# Side-chain swaps in a minibinder for a molybdopterin synthase subunit

The target is the molybdopterin synthase sulfur carrier subunit from the TACK group.

Target sequence: MKITVVLAGAFREVAGEKELIEELPEGASLKDLISALASRYDDLFEDIAGRSGEVSRDVALIVNNAFVFKLDRKLKDGDRVIISDLIEVSLGGG

Starting binder sequence: SKELKEMSDEDIEAAVTLMKLLRMLENAKGEEAKKIVKEIEERAEKGVFERIKKNIEEAAEALKAQ

Every structure and outcome here is a model's prediction, and none has been tested in the laboratory.

1. What happens when the binder takes two swaps, glutamate 6 to alanine and isoleucine 52 to phenylalanine? Glu6, in a loop, forms a salt bridge with target Arg80, while Ile52, in helix 3, rests against target Asn65, Ala66 and Phe67. The modelled interaction stays about the same, so the starting sequence remains the working design. Ala6 only grazes Arg80, Phe52 keeps Asn65 and Phe67 but loses Ala66, and binder Met7 parts from target Ile62. The salt bridge appears dispensable, unless the new ring makes up for it.

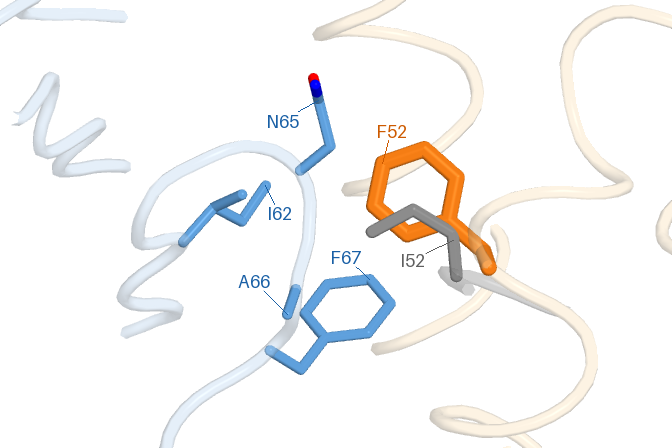
Isoleucine 52 to phenylalanine, with the old side chain in gray, the new one in orange, and target Ile62, Asn65, Ala66 and Phe67 in blue. Each close-up shows one of several predicted models, with close polar atoms joined by dashes; the text goes by what most predictions agree on, which may be fewer bonds.

2. How does the binder fare with arginine 23 to proline and isoleucine 56 to valine? Arg23, in helix 1, lies against target Arg57 and hydrogen-bonds to its backbone despite their like charges; Ile56, in helix 3, touches target Phe67. This variant is less likely to bind, by the model, and is dropped. No reliable pose emerges. Proline lacks a backbone amide hydrogen and probably disturbs helix 1, though the shorter valine may also give up packing on Phe67.

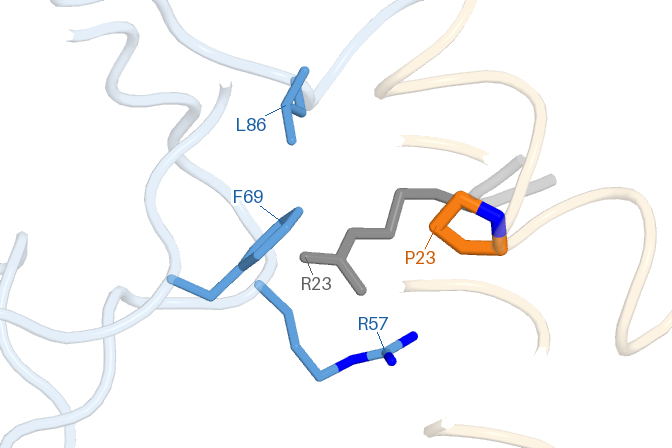
Arginine 23 to proline, with the variant laid onto the earlier design's pose beside target Arg57, Phe69 and Leu86.

3. What follows from methionine 24 to glutamine together with isoleucine 52 to methionine? Met24, in helix 1, meets target Val89 and Leu91, and Ile52 covers the target's Asn65 to Phe67 stretch. The modelled interaction holds roughly level, and the working design is unchanged. Gln24 finds no lasting partner, and Met52 keeps Asn65 and Phe67 without Ala66. Gains elsewhere may offset these losses: binder Met19 reaches target Ala60, binder Leu22 reaches Phe67, and binder Arg23 hydrogen-bonds to the backbone of target Ser56.

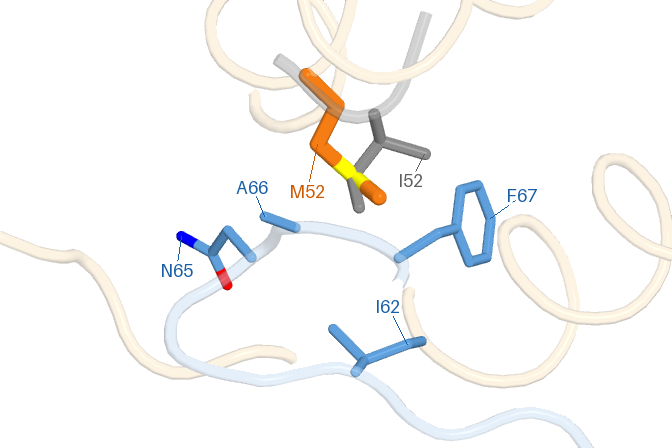
Isoleucine 52 to methionine, shown with target Ile62, Asn65, Ala66 and Phe67.

4. What is the effect of glutamate 39 to leucine and arginine 51 to tyrosine? Glu39, in helix 2, has no regular contact with the target. Arg51, in helix 3, hydrogen-bonds to the backbone of target Asn64 and leans on target Ala66. By the model, the variant is about as likely to bind as before, and neither swap is kept. Leu39 stays unengaged, Tyr51 settles against target Asn65, and binder Met24 loses target Leu91. Packing by the ring may stand in for the arginine's hydrogen bond.

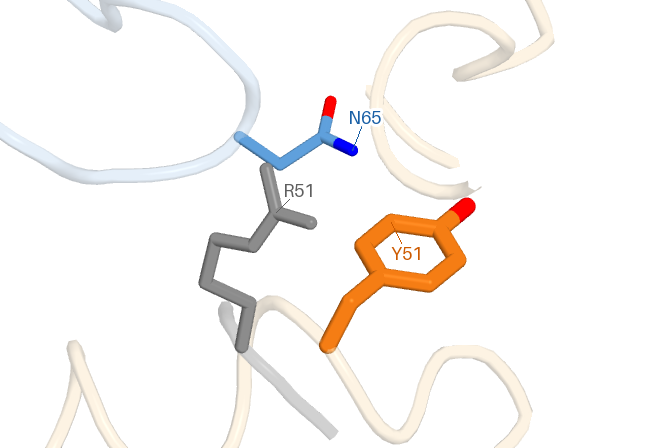
Arginine 51 to tyrosine near target Asn65, with the old binder laid onto the new pose.

5. How does the model respond to lysine 5 to arginine paired with isoleucine 52 to methionine? Loop residue Lys5 makes a backbone hydrogen bond to target Asn65, and Ile52 touches that residue along with target Ala66 and Phe67. There is no appreciable change in the modelled interaction, so the working design stands. Arg5 preserves the hydrogen bond, as expected of a contact made through the main chain. Met52 again holds Asn65 and Phe67, which suggests that the Ala66 contact can be spared in this setting.

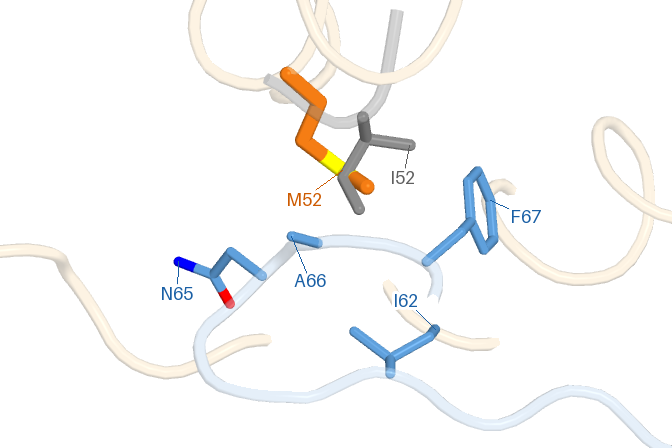
Target Ile62, Asn65, Ala66 and Phe67 around the swap of isoleucine 52 to methionine.

6. What comes of methionine 24 to leucine and asparagine 55 to valine? Met24 sits against target Val89 and Leu91, while Asn55, in helix 3, both touches target Phe67 and hydrogen-bonds to its backbone. The modelled interaction is much as it was, and the variant is set aside. Leu24 merely brushes Leu91. Val55 cannot make the side-chain hydrogen bond but lies against target Asn65 and Phe67, while binder Ile56 slips off Phe67. The valine's packing may compensate, or the lost contacts may contribute little.

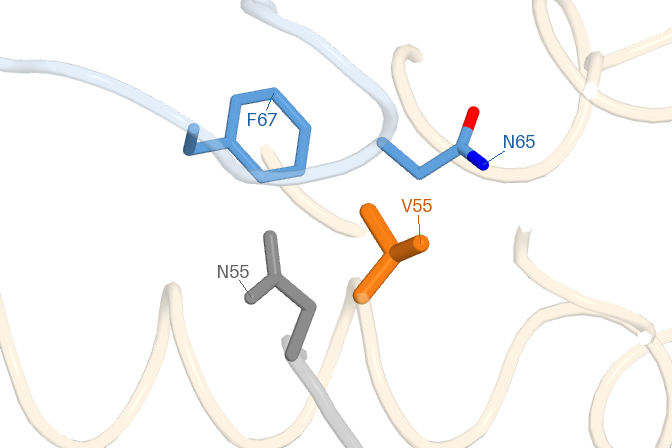
Asparagine 55 to valine beside target Asn65 and Phe67, with the old binder overlaid on the new pose.

7. Where do valine 16 to asparagine and isoleucine 52 to lysine leave the binder? Val16, in helix 1, contacts target Ser84, and Ile52 lies over target Asn65, Ala66 and Phe67. The modelled interaction gets weaker, and both swaps are discarded. The model cannot place this binder with confidence. Both swaps put polar groups where hydrocarbon sat at the interface, so the cost of stripping water from them is a plausible cause, though their shares cannot be separated.

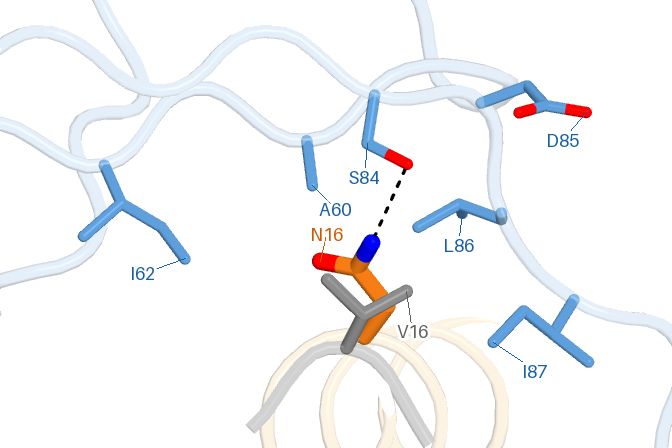
Valine 16 to asparagine among target Ala60, Ile62, Ser84, Asp85, Leu86 and Ile87.

8. What do isoleucine 12 to tryptophan and valine 16 to threonine do together? These residues lie a turn apart on helix 1, with Ile12 on target Ile82 and Val16 on target Ser84. The variant is far less likely to bind, by the model, and the working design stays as it is. With no dependable pose, the reason has to be inferred. Tryptophan may be too bulky for the space beside Ile82, and threonine, though shaped like valine, brings a hydroxyl into largely nonpolar surroundings.

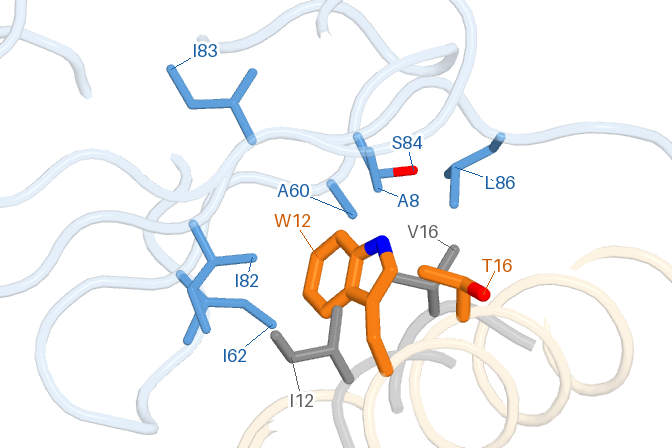
Isoleucine 12 to tryptophan and valine 16 to threonine, with target residues including Ile62, Ile82, Ser84 and Leu86.

9. How does a variant with valine 16 to tyrosine and lysine 20 to tyrosine compare? Val16 touches target Ser84, and Lys20, on the next turn of helix 1, lies along target Leu86 and Val89. The modelled interaction gets much weaker, so the pair is not adopted. No bound arrangement is predicted with any certainty. Two large rings on one face may keep the helix from seating against the target, although either alone could be responsible.

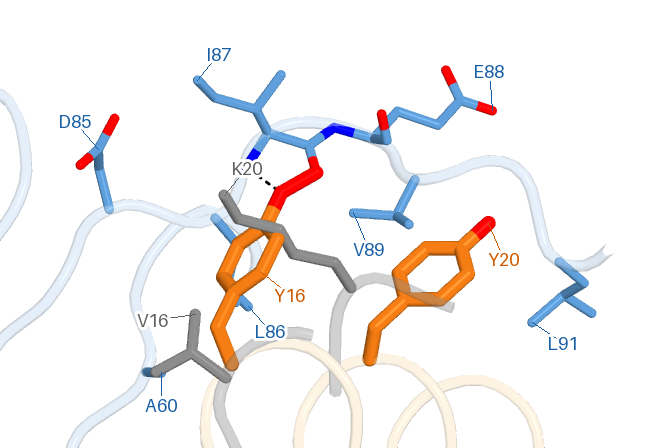
Valine 16 to tyrosine and lysine 20 to tyrosine, with target residues including Ala60, Leu86, Ile87, Val89 and Leu91.

10. What results from lysine 5 to arginine with methionine 19 to leucine? Lys5 has its backbone hydrogen bond to target Asn65, and Met19, in helix 1, nestles among target Phe67, Phe69 and Leu86. The modelled interaction gets stronger, and this variant becomes the working design. Arg5 retains the hydrogen bond, while Leu19 keeps the methionine's partners and adds target Ala60. Binder Val16, Leu21 and Ile36 also gain contacts with target Leu86, Val89 and Leu91, respectively. Compact, branched leucine may fit this hydrophobic patch more closely and let the neighbouring surface settle. Variant 5, where Arg5 accompanies little change, supports that reading, but neither swap is tested alone.

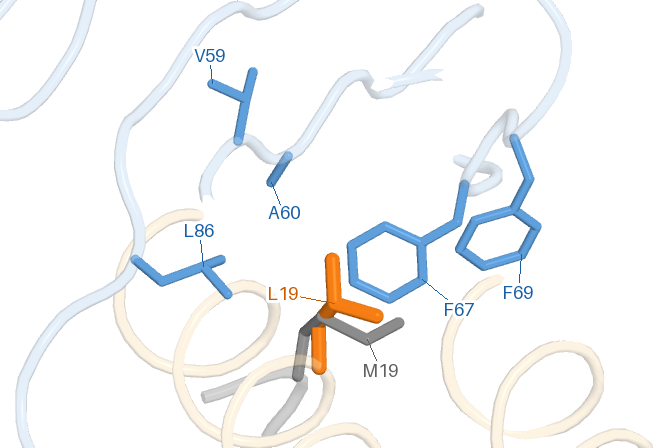
Methionine 19 to leucine amid target Val59, Ala60, Phe67, Phe69 and Leu86.

11. What happens with valine 16 to phenylalanine and lysine 35 to phenylalanine? In the working design, Val16 rests on target Leu86 and Ile87, and Lys35, in helix 2, just skims target Leu91. By the model, binding becomes far less likely, and the variant is dropped. Phe16 reaches target Ala60, Ile62, Phe67, Ile82, Ser84 and Leu86, while Phe35 has no stable partner. Binder Leu21 shifts from target Val89 to Leu91, and binder Ile36 loses Leu91. The ring at position 16 may wedge in at the expense of the surrounding fit, so touching more residues need not mean a better interface. A cost from Phe35 is also possible.

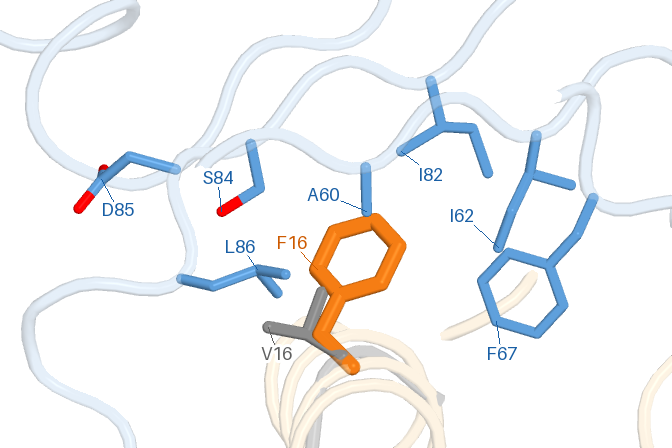
Valine 16 to phenylalanine, with target residues including Ala60, Ile62, Phe67, Ile82, Ser84 and Leu86.

12. How do alanine 15 to methionine and methionine 24 to phenylalanine play out? Both are in helix 1, where Ala15 lightly touches target Ile62 and Phe67, and Met24 lies against target Leu91. A much weaker modelled interaction results, and neither swap goes forward. The pose is too uncertain to read contacts from. Since variants with glutamine or leucine at position 24 hold level, crowding by the long Met15 is a reasonable suspicion, but the rigid Phe24 could also be a poor fit.

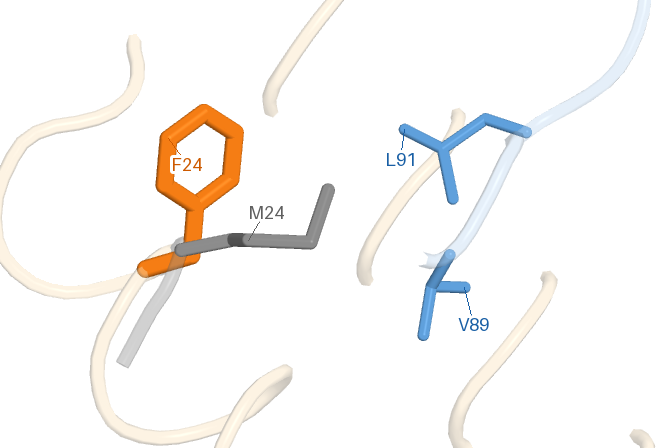
Methionine 24 to phenylalanine near target Val89 and Leu91, with the variant placed on the earlier design's pose.

13. What does the model make of glutamate 6 to proline and alanine 59 to arginine? Glu6 lies against target Arg80 and forms a salt bridge with it, whereas Ala59, in helix 3, makes no consistent target contact. The variant is more likely to bind, by the model, and both swaps join the working design. Pro6 hardly reaches Arg80, and Arg59 now rests against target Phe69. Arginine's length and flat, charged tip suit an aromatic neighbour, and proline may stiffen the loop. Either or both could explain the gain.

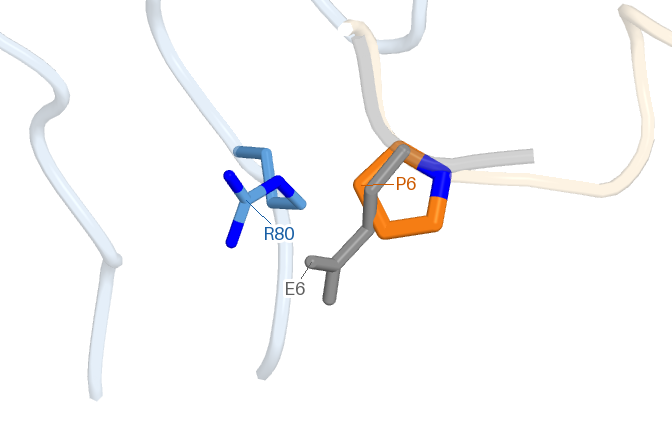
Glutamate 6 to proline beside target Arg80.

14. What is the outcome of threonine 17 to glycine with isoleucine 52 to methionine? Thr17, in helix 1, grazes target Ile87 and Val89, and Ile52 now contacts target Ile62 as well as Asn65, Ala66 and Phe67. The modelled interaction weakens sharply, leaving the working design in place. Gly17 has no lasting contact, and Met52 loses Ala66. Binder Ala15 gains Phe67, but binder Val16, Leu21 and Ile36 part from target Ile87, Val89 and Leu91, respectively. Glycine may loosen helix 1, and methionine may alter how the binder sits.

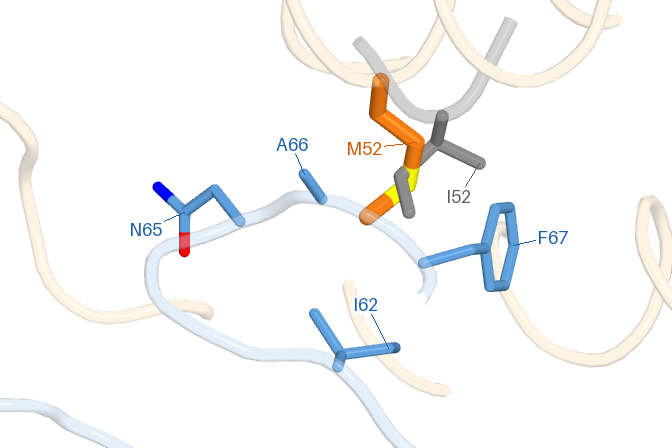
Isoleucine 52 to methionine, seen against target Ile62, Asn65, Ala66 and Phe67.

15. What if isoleucine 52 to methionine comes with leucine 63 to isoleucine? Ile52 touches target Ile62, Asn65, Ala66 and Phe67, while Leu63, late in helix 3, has no regular target partner. Binding is far less likely, by the model, and the variant is rejected. Ile63 remains unengaged, and Met52 again loses Ala66. Binder Leu4 gains target Asn64 and binder Leu18 gains Phe67, yet the same contacts with target Ile87, Val89 and Leu91 vanish as in variant 14. The repeat points toward Met52 without proving it responsible. Because variants 3 and 5 tolerate this swap, its cost probably depends on context: it may disturb a fit that the starting binder does not have.

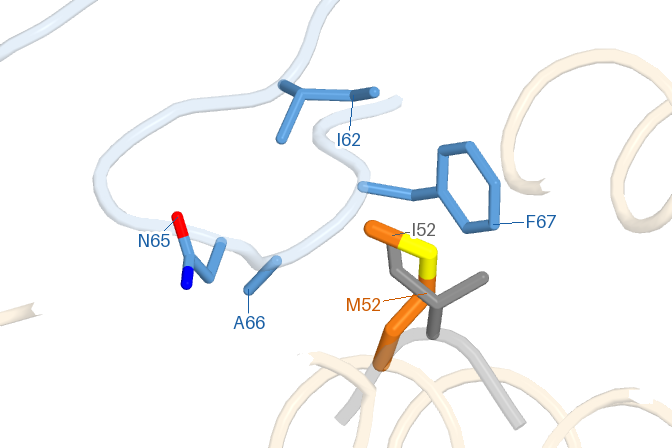
The swap of isoleucine 52 to methionine next to target Ile62, Asn65, Ala66 and Phe67.

16. How does the binder respond to glutamate 41 to arginine and glutamate 61 to aspartate? Neither Glu41, in helix 2, nor Glu61, in helix 3, keeps up any contact with the target. The modelled interaction is essentially unchanged, and the working design is retained. Arg41 and Asp61 stay off the interface too, which probably explains why even a charge reversal matters so little.

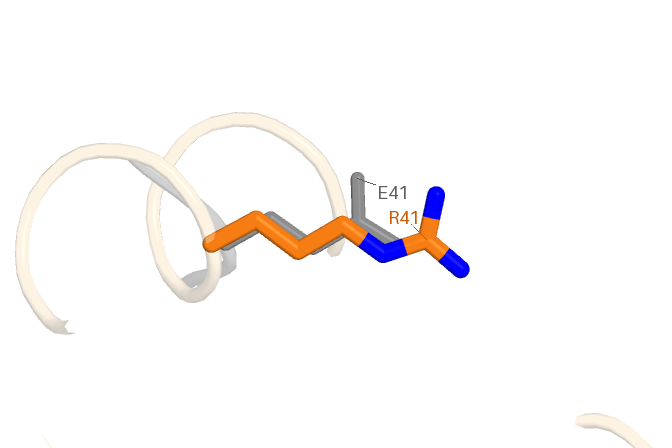
Glutamate 41 to arginine, with no target residue near enough to be drawn.

The best design is variant 13, which carries lysine 5 to arginine, glutamate 6 to proline, methionine 19 to leucine and alanine 59 to arginine. By the model, it is far more likely to bind than the starting design, and its interface is predicted with confidence.

Final binder sequence: SKELRPMSDEDIEAAVTLLKLLRMLENAKGEEAKKIVKEIEERAEKGVFERIKKNIEERAEALKAQ

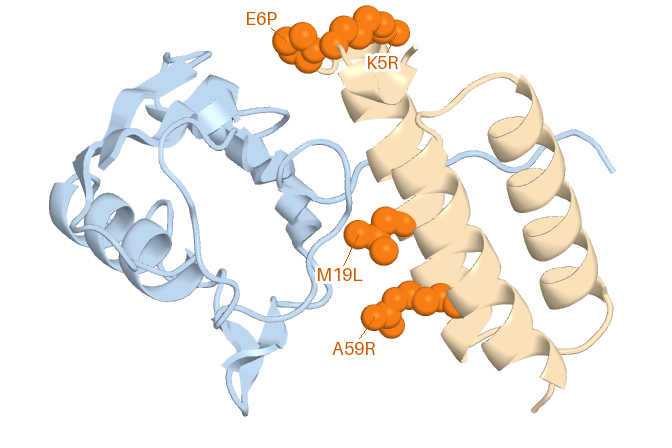
The whole final complex, with the target in pale blue, the binder in pale orange and the side chains that differ from the start as orange spheres.

The predictions favor a binder that covers this target's hydrophobic surface with modestly sized aliphatic side chains. On helix 1, that means Ile12 against target Ile82, Val16 against target Leu86 and Ile87, and Leu19 among target Ala60, Phe67, Phe69 and Leu86. Binder Met7 adds packing on target Ile62 and Ile82, while binder Lys20, Leu21, Met24 and Ile36 extend the cover over target Val89 and Leu91. On helix 3, the favored set is branched Ile52 across target Ile62 and Asn65 to Phe67, Asn55 and Ile56 on Phe67, and a long arginine at position 59 reaching Phe69.

Polar contacts surround this core. The salt bridges from binder Asp9 to target Arg12 and from binder Glu26 to target Arg57 persist but are never varied, whereas the polar contacts of binder Glu6, Arg51 and Asn55 appear replaceable.

Because the swaps come in pairs, the cautions are inferences. The predictions favor keeping polar and aromatic residues out of binder position 16, extra bulk out of positions 12, 15 and 20, and proline and glycine out of helix 1. At position 52 they argue against lysine, and also against methionine once the rest of the final interface is in place.